# Mutating a nanobody against a Luteibacter monooxygenase

The target is the antibiotic biosynthesis monooxygenase from Luteibacter: MARTFVVGVRLLAGSREEDVVERIRDALNIAREKGLMTRKDIYISRTEAGHILVIAELSSVRSIEAMDEDPDLQEAISRISGVAEAFPLHTLIEFSAARVTFEAIGP

Starting nanobody, numbered sequentially like the target: EVQLVESGGGLVQPGGSLRLSCAASGGIRSYSYIGWFRQAPGKEREFVAAISWSNGNTAYADSVKGRFTISADNSKNTAYLQMNSLKPEDTAVYYCAKILWGYPFDWGQGTLVTVSS

Backbone model:
Amino acid sequence: MARTFVVGVRLLAGSREEDVVERIRDALNIAREKGLMTRKDIYISRTEAGHILVIAELSSVRSIEAMDEDPDLQEAISRISGVAEAFPLHTLIEFSAARVTFEAIGP
Amino acid sequence: EVQLVESGGGLVQPGGSLRLSCAASGGIRSYSYIGWFRQAPGKEREFVAAISWSNGNTAYADSVKGRFTISADNSKNTAYLQMNSLKPEDTAVYYCAKILWGYPFDWGQGTLVTVSS
Repeated sequence: MARTFVVGVRLLAGSREEDVVERIRDALNIAREKGLMTRKDIYISRTEAGHILVIAELSSVRSIEAMDEDPDLQEAISRISGVAEAFPLHTLIEFSAARVTFEAIGP
Repeated sequence: EVQLVESGGGLVQPGGSLRLSCAASGGIRSYSYIGWFRQAPGKEREFVAAISWSNGNTAYADSVKGRFTISADNSKNTAYLQMNSLKPEDTAVYYCAKILWGYPFDWGQGTLVTVSS
């Protein structure tokens, strides 16, 4: 059963948002090529605190386990971790409000 | 393929302390978190605390902030949960899990913590 996932990503000091987004898209495209993501659009947005919010659809609940075990995805995710850090979603300051909005990061 | 084993649970009086261990046999990816969750009888499993394997950043549920401390010893592939000022409402089976991008997986078998006078 397909699953929507939402993840927060914080830029490391000295990192460029454009580079982080590119590495995120690369990893998600690899996951899609391997059937771990559906063909639905991937949404990447900027939070008010300058963090990145990623919304995408996994093919199943087991896709995360498969990503953790796949050497190509291990490498792709490692490239993200060199410039950014994923963090627990509930720690976003935006989620302390009753309503939240985020700025979409192009195209 | 990673096996997580919890230990350190037991019976403790209110106000007491316990330290839980979560040992990983297969190693933890540097980009992952290790987290503790708990499930009281008749309730859903809830998040307790998590720690980043790469930089040690932590997160806590509001109900345990100031009382619980998560830590890691990467050389031993082990995460610890120091639980102080325990209350009866902390009674639960405590599970550890790997966390990738906020999603827990590869759950341990759990260790029972009972806080009772």

All structures and binding changes here come from computation, not from experiment.

## S32→H and F105→L

With S32→H in CDR1 and F105→L in CDR3, predicted binding is stronger. S32 only grazes the target's D68, whereas the longer histidine hydrogen-bonds to it. Leucine keeps phenylalanine's packing against target I64, E65 and D68. The new bond is a plausible cause, but neither mutation is tested alone. Both enter the running best.

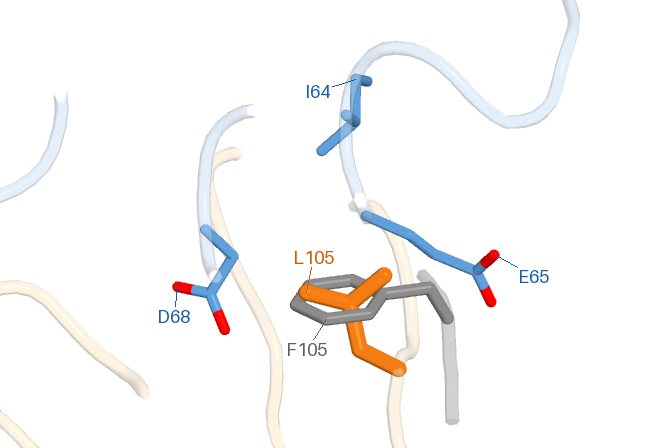
F105→L beside target I64, E65 and D68, with the old side chain gray, the new one orange and target residues blue. Throughout, dashed lines are the polar contacts of just the one model drawn; the description keeps to bonds found in a majority of the models.

## Y31→N

Y31→N in CDR1 ranks lower than the running best. Tyrosine lies against the target helix at I77, S78 and S81, while the small, polar asparagine reaches only I77. Binder R29 trades its hydrogen bond to target Q74 for a salt bridge with D68, apparently too little compensation. Y31 stays.

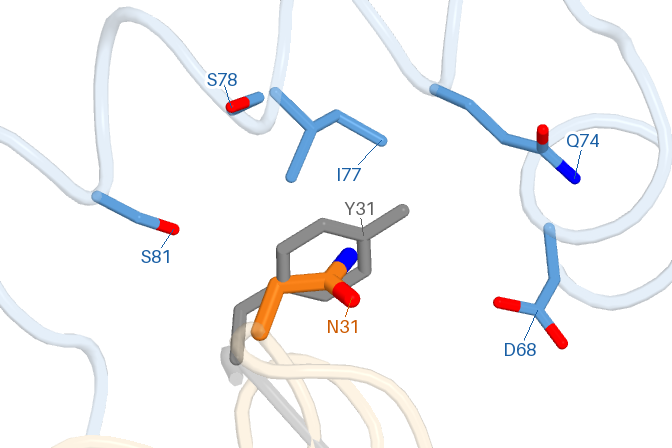
Y31→N with target I77, S78 and S81.

## S30→E and Y31→L

Pairing S30→E with Y31→L in CDR1 is predicted to diminish binding sharply. Serine merely brushes target S81, and the tyrosine covers I77, S78 and S81. The variant has no reliable docked position, so the added charge and the lost ring both remain suspects. It is dropped.

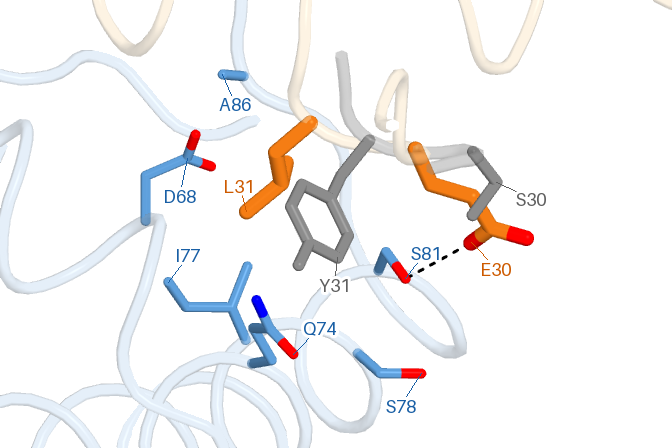
S30→E and Y31→L near target I77, S78 and S81.

## Y33→T

Y33→T in CDR1 makes a better predicted binder. In the running best, Y33 hardly reaches target A86, but threonine packs against F87. Binder A50 also meets F87, and framework F47 gains target P88 and T91. Removing the bulky ring may let this face settle against the target loop. T33 is carried forward.

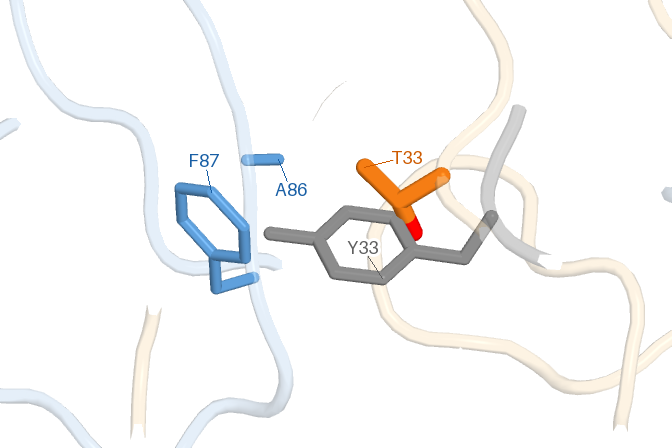
Y33→T with target A86 and F87.

## Y31→W and W101→F

The variant combining Y31→W in CDR1 with W101→F in CDR3 ranks higher. Tryptophan preserves tyrosine's packing on target Q74, I77 and S78 and adds a hydrogen bond to D68, which its ring NH is suited to donate. F101 keeps the hydrophobic contacts with target V7 and I77, exchanging M67 for I64. Binder Y103 also gains a hydrogen bond to the backbone of target V6. The credit cannot be divided, and both mutations join the running best.

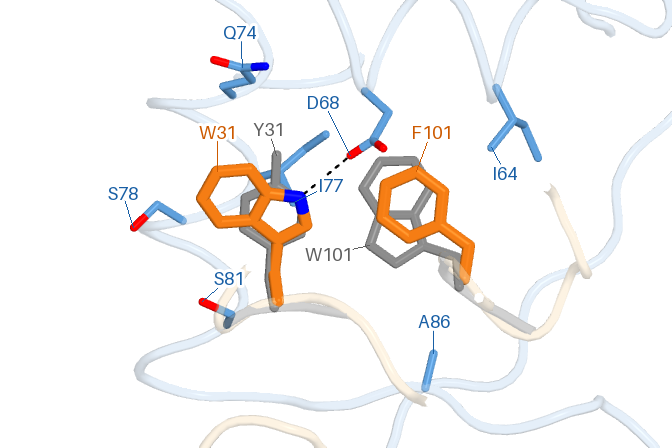
Y31→W and W101→F with target I64, D68, Q74, I77 and S78.

## Y103→S

After Y103→S in CDR3, predicted binding is much weaker. Tyrosine does two jobs, packing on target F5 and I64 and hydrogen-bonding to the V6 backbone. Serine retains only a glancing contact with I64, suggesting that a hydroxyl is of little use without the ring's reach and surface. Y103 remains.

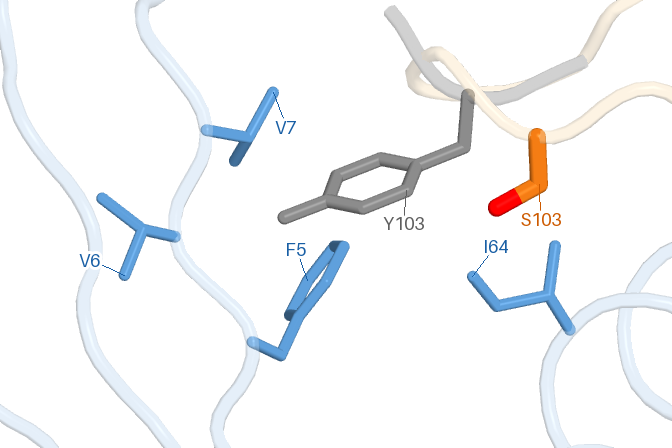
Y103→S with target F5, V6 and I64.

## T58→M

T58→M in CDR2 yields a far poorer predicted binder and is discarded. Threonine only skims target F87, and methionine makes no lasting contact. So small a difference at the interface does not explain the drop.

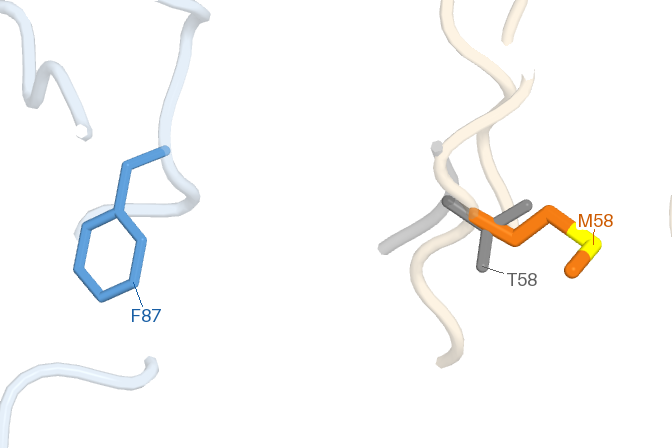
T58→M near target F87.

## N57→Y

N57→Y in CDR2 ranks far lower. Asparagine both packs on and hydrogen-bonds to target E85. Tyrosine packs on E85 and R10 but loses the bond, and the nanobody shifts, pulling its T33 and A50 off target F87. A compact donor seems to fit better than a large ring, so N57 is kept.

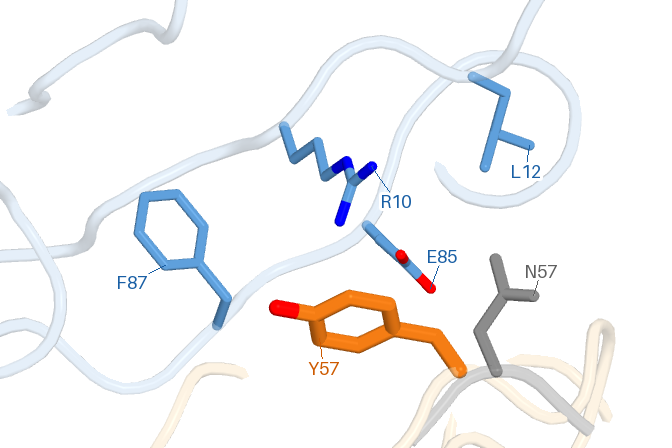
N57→Y with target R10, E85 and F87.

## I51→Y and L105→D

Together, I51→Y in CDR2 and L105→D in CDR3 are predicted to diminish binding greatly. Position 51 goes from grazing target F87 to no stable contact. Leucine's packing on target I64 and D68 disappears as the nanobody docks differently, leaving D105 just touching A86. A negative charge would plausibly be unwelcome beside D68, though Y51 may also contribute. Neither is retained.

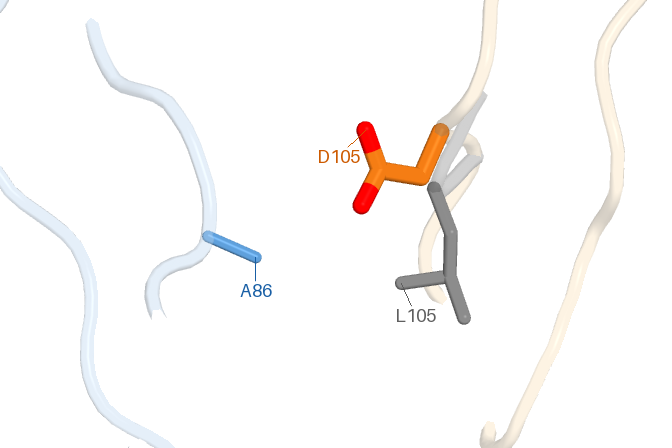
L105→D near target A86, with the old binder laid onto the new pose.

## W31→Y and Y103→E

Predicted binding is far weaker with W31→Y in CDR1 and Y103→E in CDR3. Y31 still packs on target I77 and S78 but loses Q74 and the hydrogen bond to D68. E103 keeps target I64, giving up F5 and the V6 backbone bond, and brings a charge to a hydrophobic patch. Either could be costly, and the running best stands.

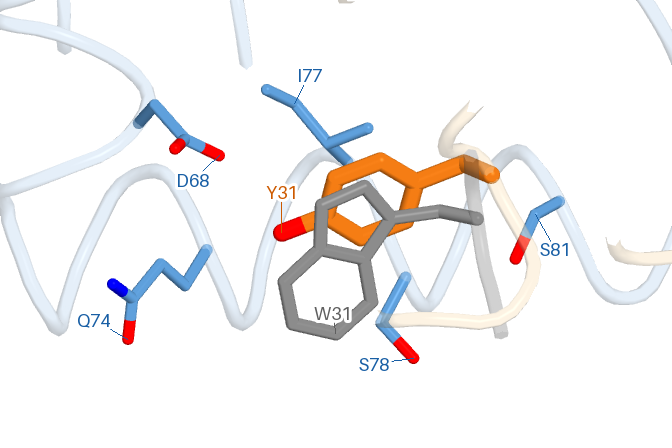
W31→Y with target D68, Q74, I77 and S78.

## N55→P

N55→P in CDR2 is a much poorer predicted binder. Asparagine hydrogen-bonds to target E85, whereas proline has no donor and scarcely touches it. Binder S52 picks up a bond to E85, but packing on target F87 and P88 is lost, perhaps because proline constrains the loop. N55 stays.

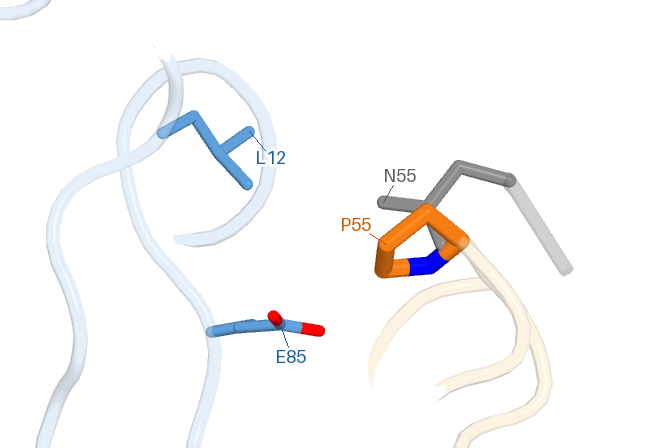
N55→P with target L12 and E85.

## W31→N and F101→V

W31→N in CDR1 with F101→V in CDR3 ranks far below the running best. The original rings cover target Q74, I77, S78, V7 and I64 between them, and W31 bonds to D68. With both shrunk, no dependable binding position emerges, possibly because too little surface remains to anchor the nanobody. Both rings are kept.

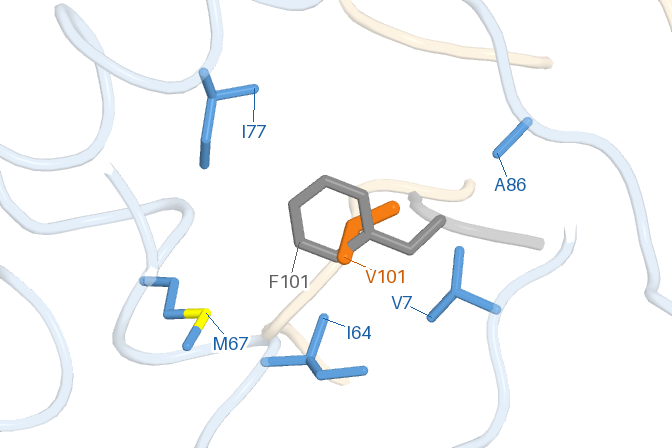
F101→V near target V7, I64 and I77, with the variant laid onto the earlier design's pose.

## T33→S and S52→N

Combining T33→S in CDR1 and S52→N in CDR2 gives weaker predicted binding. N52 hydrogen-bonds to target E85, which S52 only brushes. But S33, lacking threonine's methyl group, loses target F87, as do binder A50 and A59. The lost packing may outweigh the new bond, and the pair is set aside.

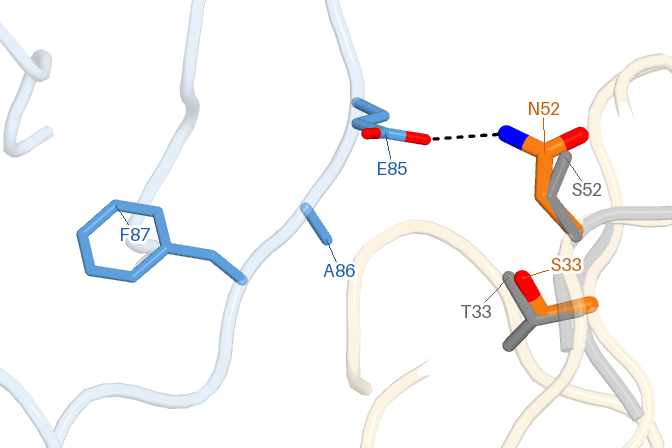
T33→S and S52→N with target E85, A86 and F87.

## Y103→L and L105→A

The CDR3 mutations Y103→L and L105→A make a far poorer predicted binder, with no trustworthy docking to inspect. Leucine cannot supply tyrosine's side-chain hydrogen bonding near target V6, and alanine offers less surface to I64 and D68. Either loss might matter, and the running best is unchanged.

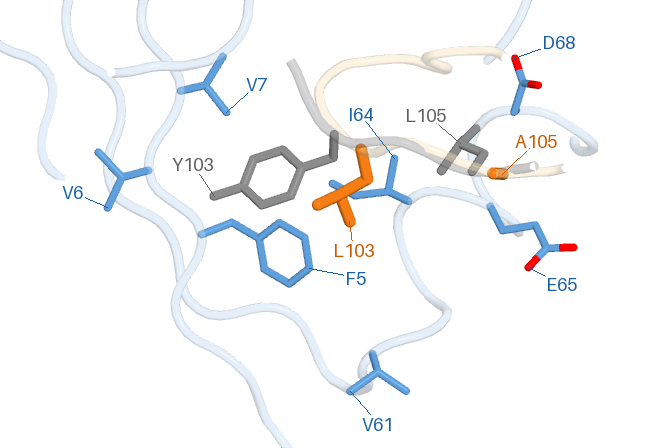
Y103→L and L105→A near target F5, V6, I64 and D68, with the variant laid onto the earlier design's pose.

## S52→N

On its own, S52→N in CDR2 is predicted to boost binding. The longer amide turns a marginal contact with target E85 into a hydrogen bond, joining binder N55 and N57 around that carboxylate. This points to T33→S as the liability in the earlier pair. N52 enters the running best.

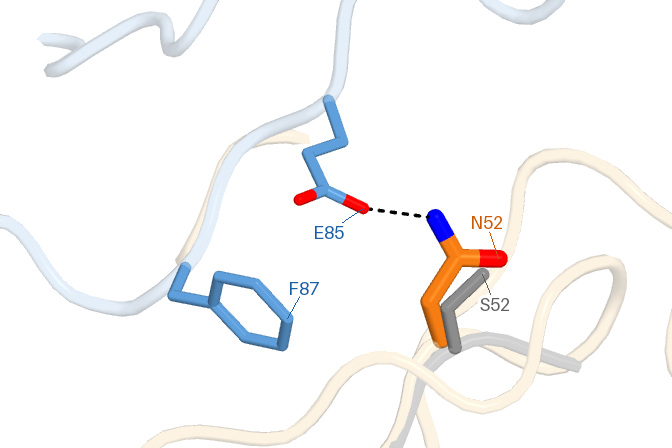
S52→N with target E85 and F87.

## Y103→W

Y103→W in CDR3 ranks much lower. The nanobody docks another way, with tryptophan against target V9, I77, I80, S81, E85 and A86 instead of F5, V6 and I64. Aromatic character alone seems insufficient, and tyrosine's particular shape and hydrogen bond probably matter. Y103 is retained.

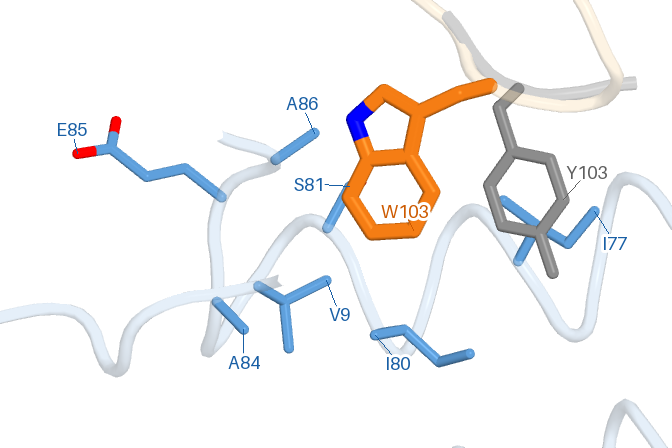
Y103→W with target V9, I77, I80, S81, E85 and A86, with the old binder laid onto the new pose.

## K98→R

With K98→R in CDR3, predicted binding is much weaker. Both residues form a salt bridge with target D68, so the contacts leave this result unexplained. K98 stays.

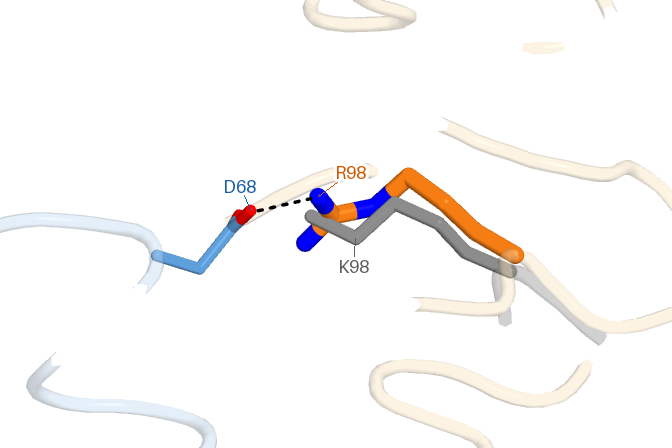
K98→R with target D68.

## T33→L

T33→L in CDR1 leaves predicted binding about the same. Leucine, like threonine, packs on target F87. Binder G102 gains a backbone hydrogen bond with target A86 and F101 meets I64, while L105 loses D68. Either side chain appears to offer enough nonpolar surface, and the running best keeps T33.

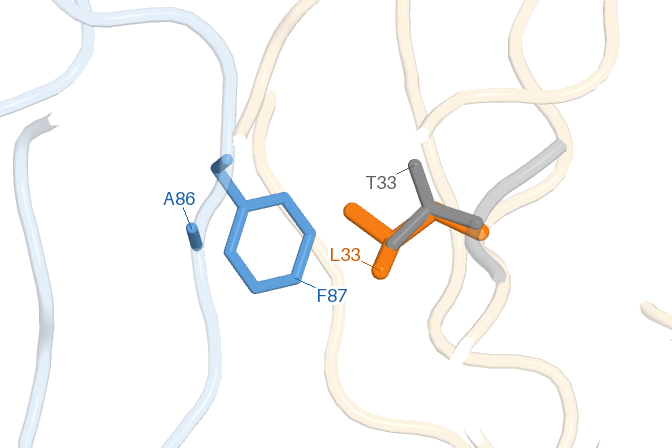
T33→L with target A86 and F87.

## What the predictions favor

The overall best carries Y31→W, S32→H, Y33→T, S52→N, W101→F and F105→L. It ranks far higher than the start, and its interface is predicted with confidence.

Its sequence is: EVQLVESGGGLVQPGGSLRLSCAASGGIRSWHTIGWFRQAPGKEREFVAAINWSNGNTAYADSVKGRFTISADNSKNTAYLQMNSLKPEDTAVYYCAKILFGYPLDWGQGTLVTVSS

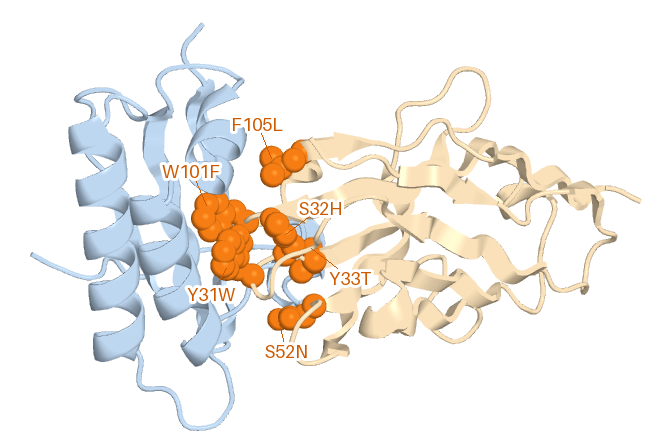
The final complex, with the target pale blue, the binder pale orange and side chains that differ from the start as orange spheres.

Around the target's acidic residues, the predictions favor hydrogen-bond donors and a positive charge. Target D68 takes binder W31, H32 and K98, while E85 takes compact asparagines at 52, 55 and 57.

The hydrophobic patch of target F5, V7, I64 and I77 suits binder L100, F101, Y103 and L105, with tyrosine at 103 preferred over every replacement tried. A large ring at binder 31 covers the adjoining helix. Target F87 favors threonine or leucine at binder 33, supported by A50 and A59, while framework F47 covers target P88, H90 and T91.

The predictions argue against shrinking the aromatic anchors, putting serine at 33, or trading the donors at 55 and 57 for proline and tyrosine. Every variant that adds an acidic residue ranks far lower, though each also carries another mutation. Even mild-looking changes, K98→R and T58→M, are best avoided.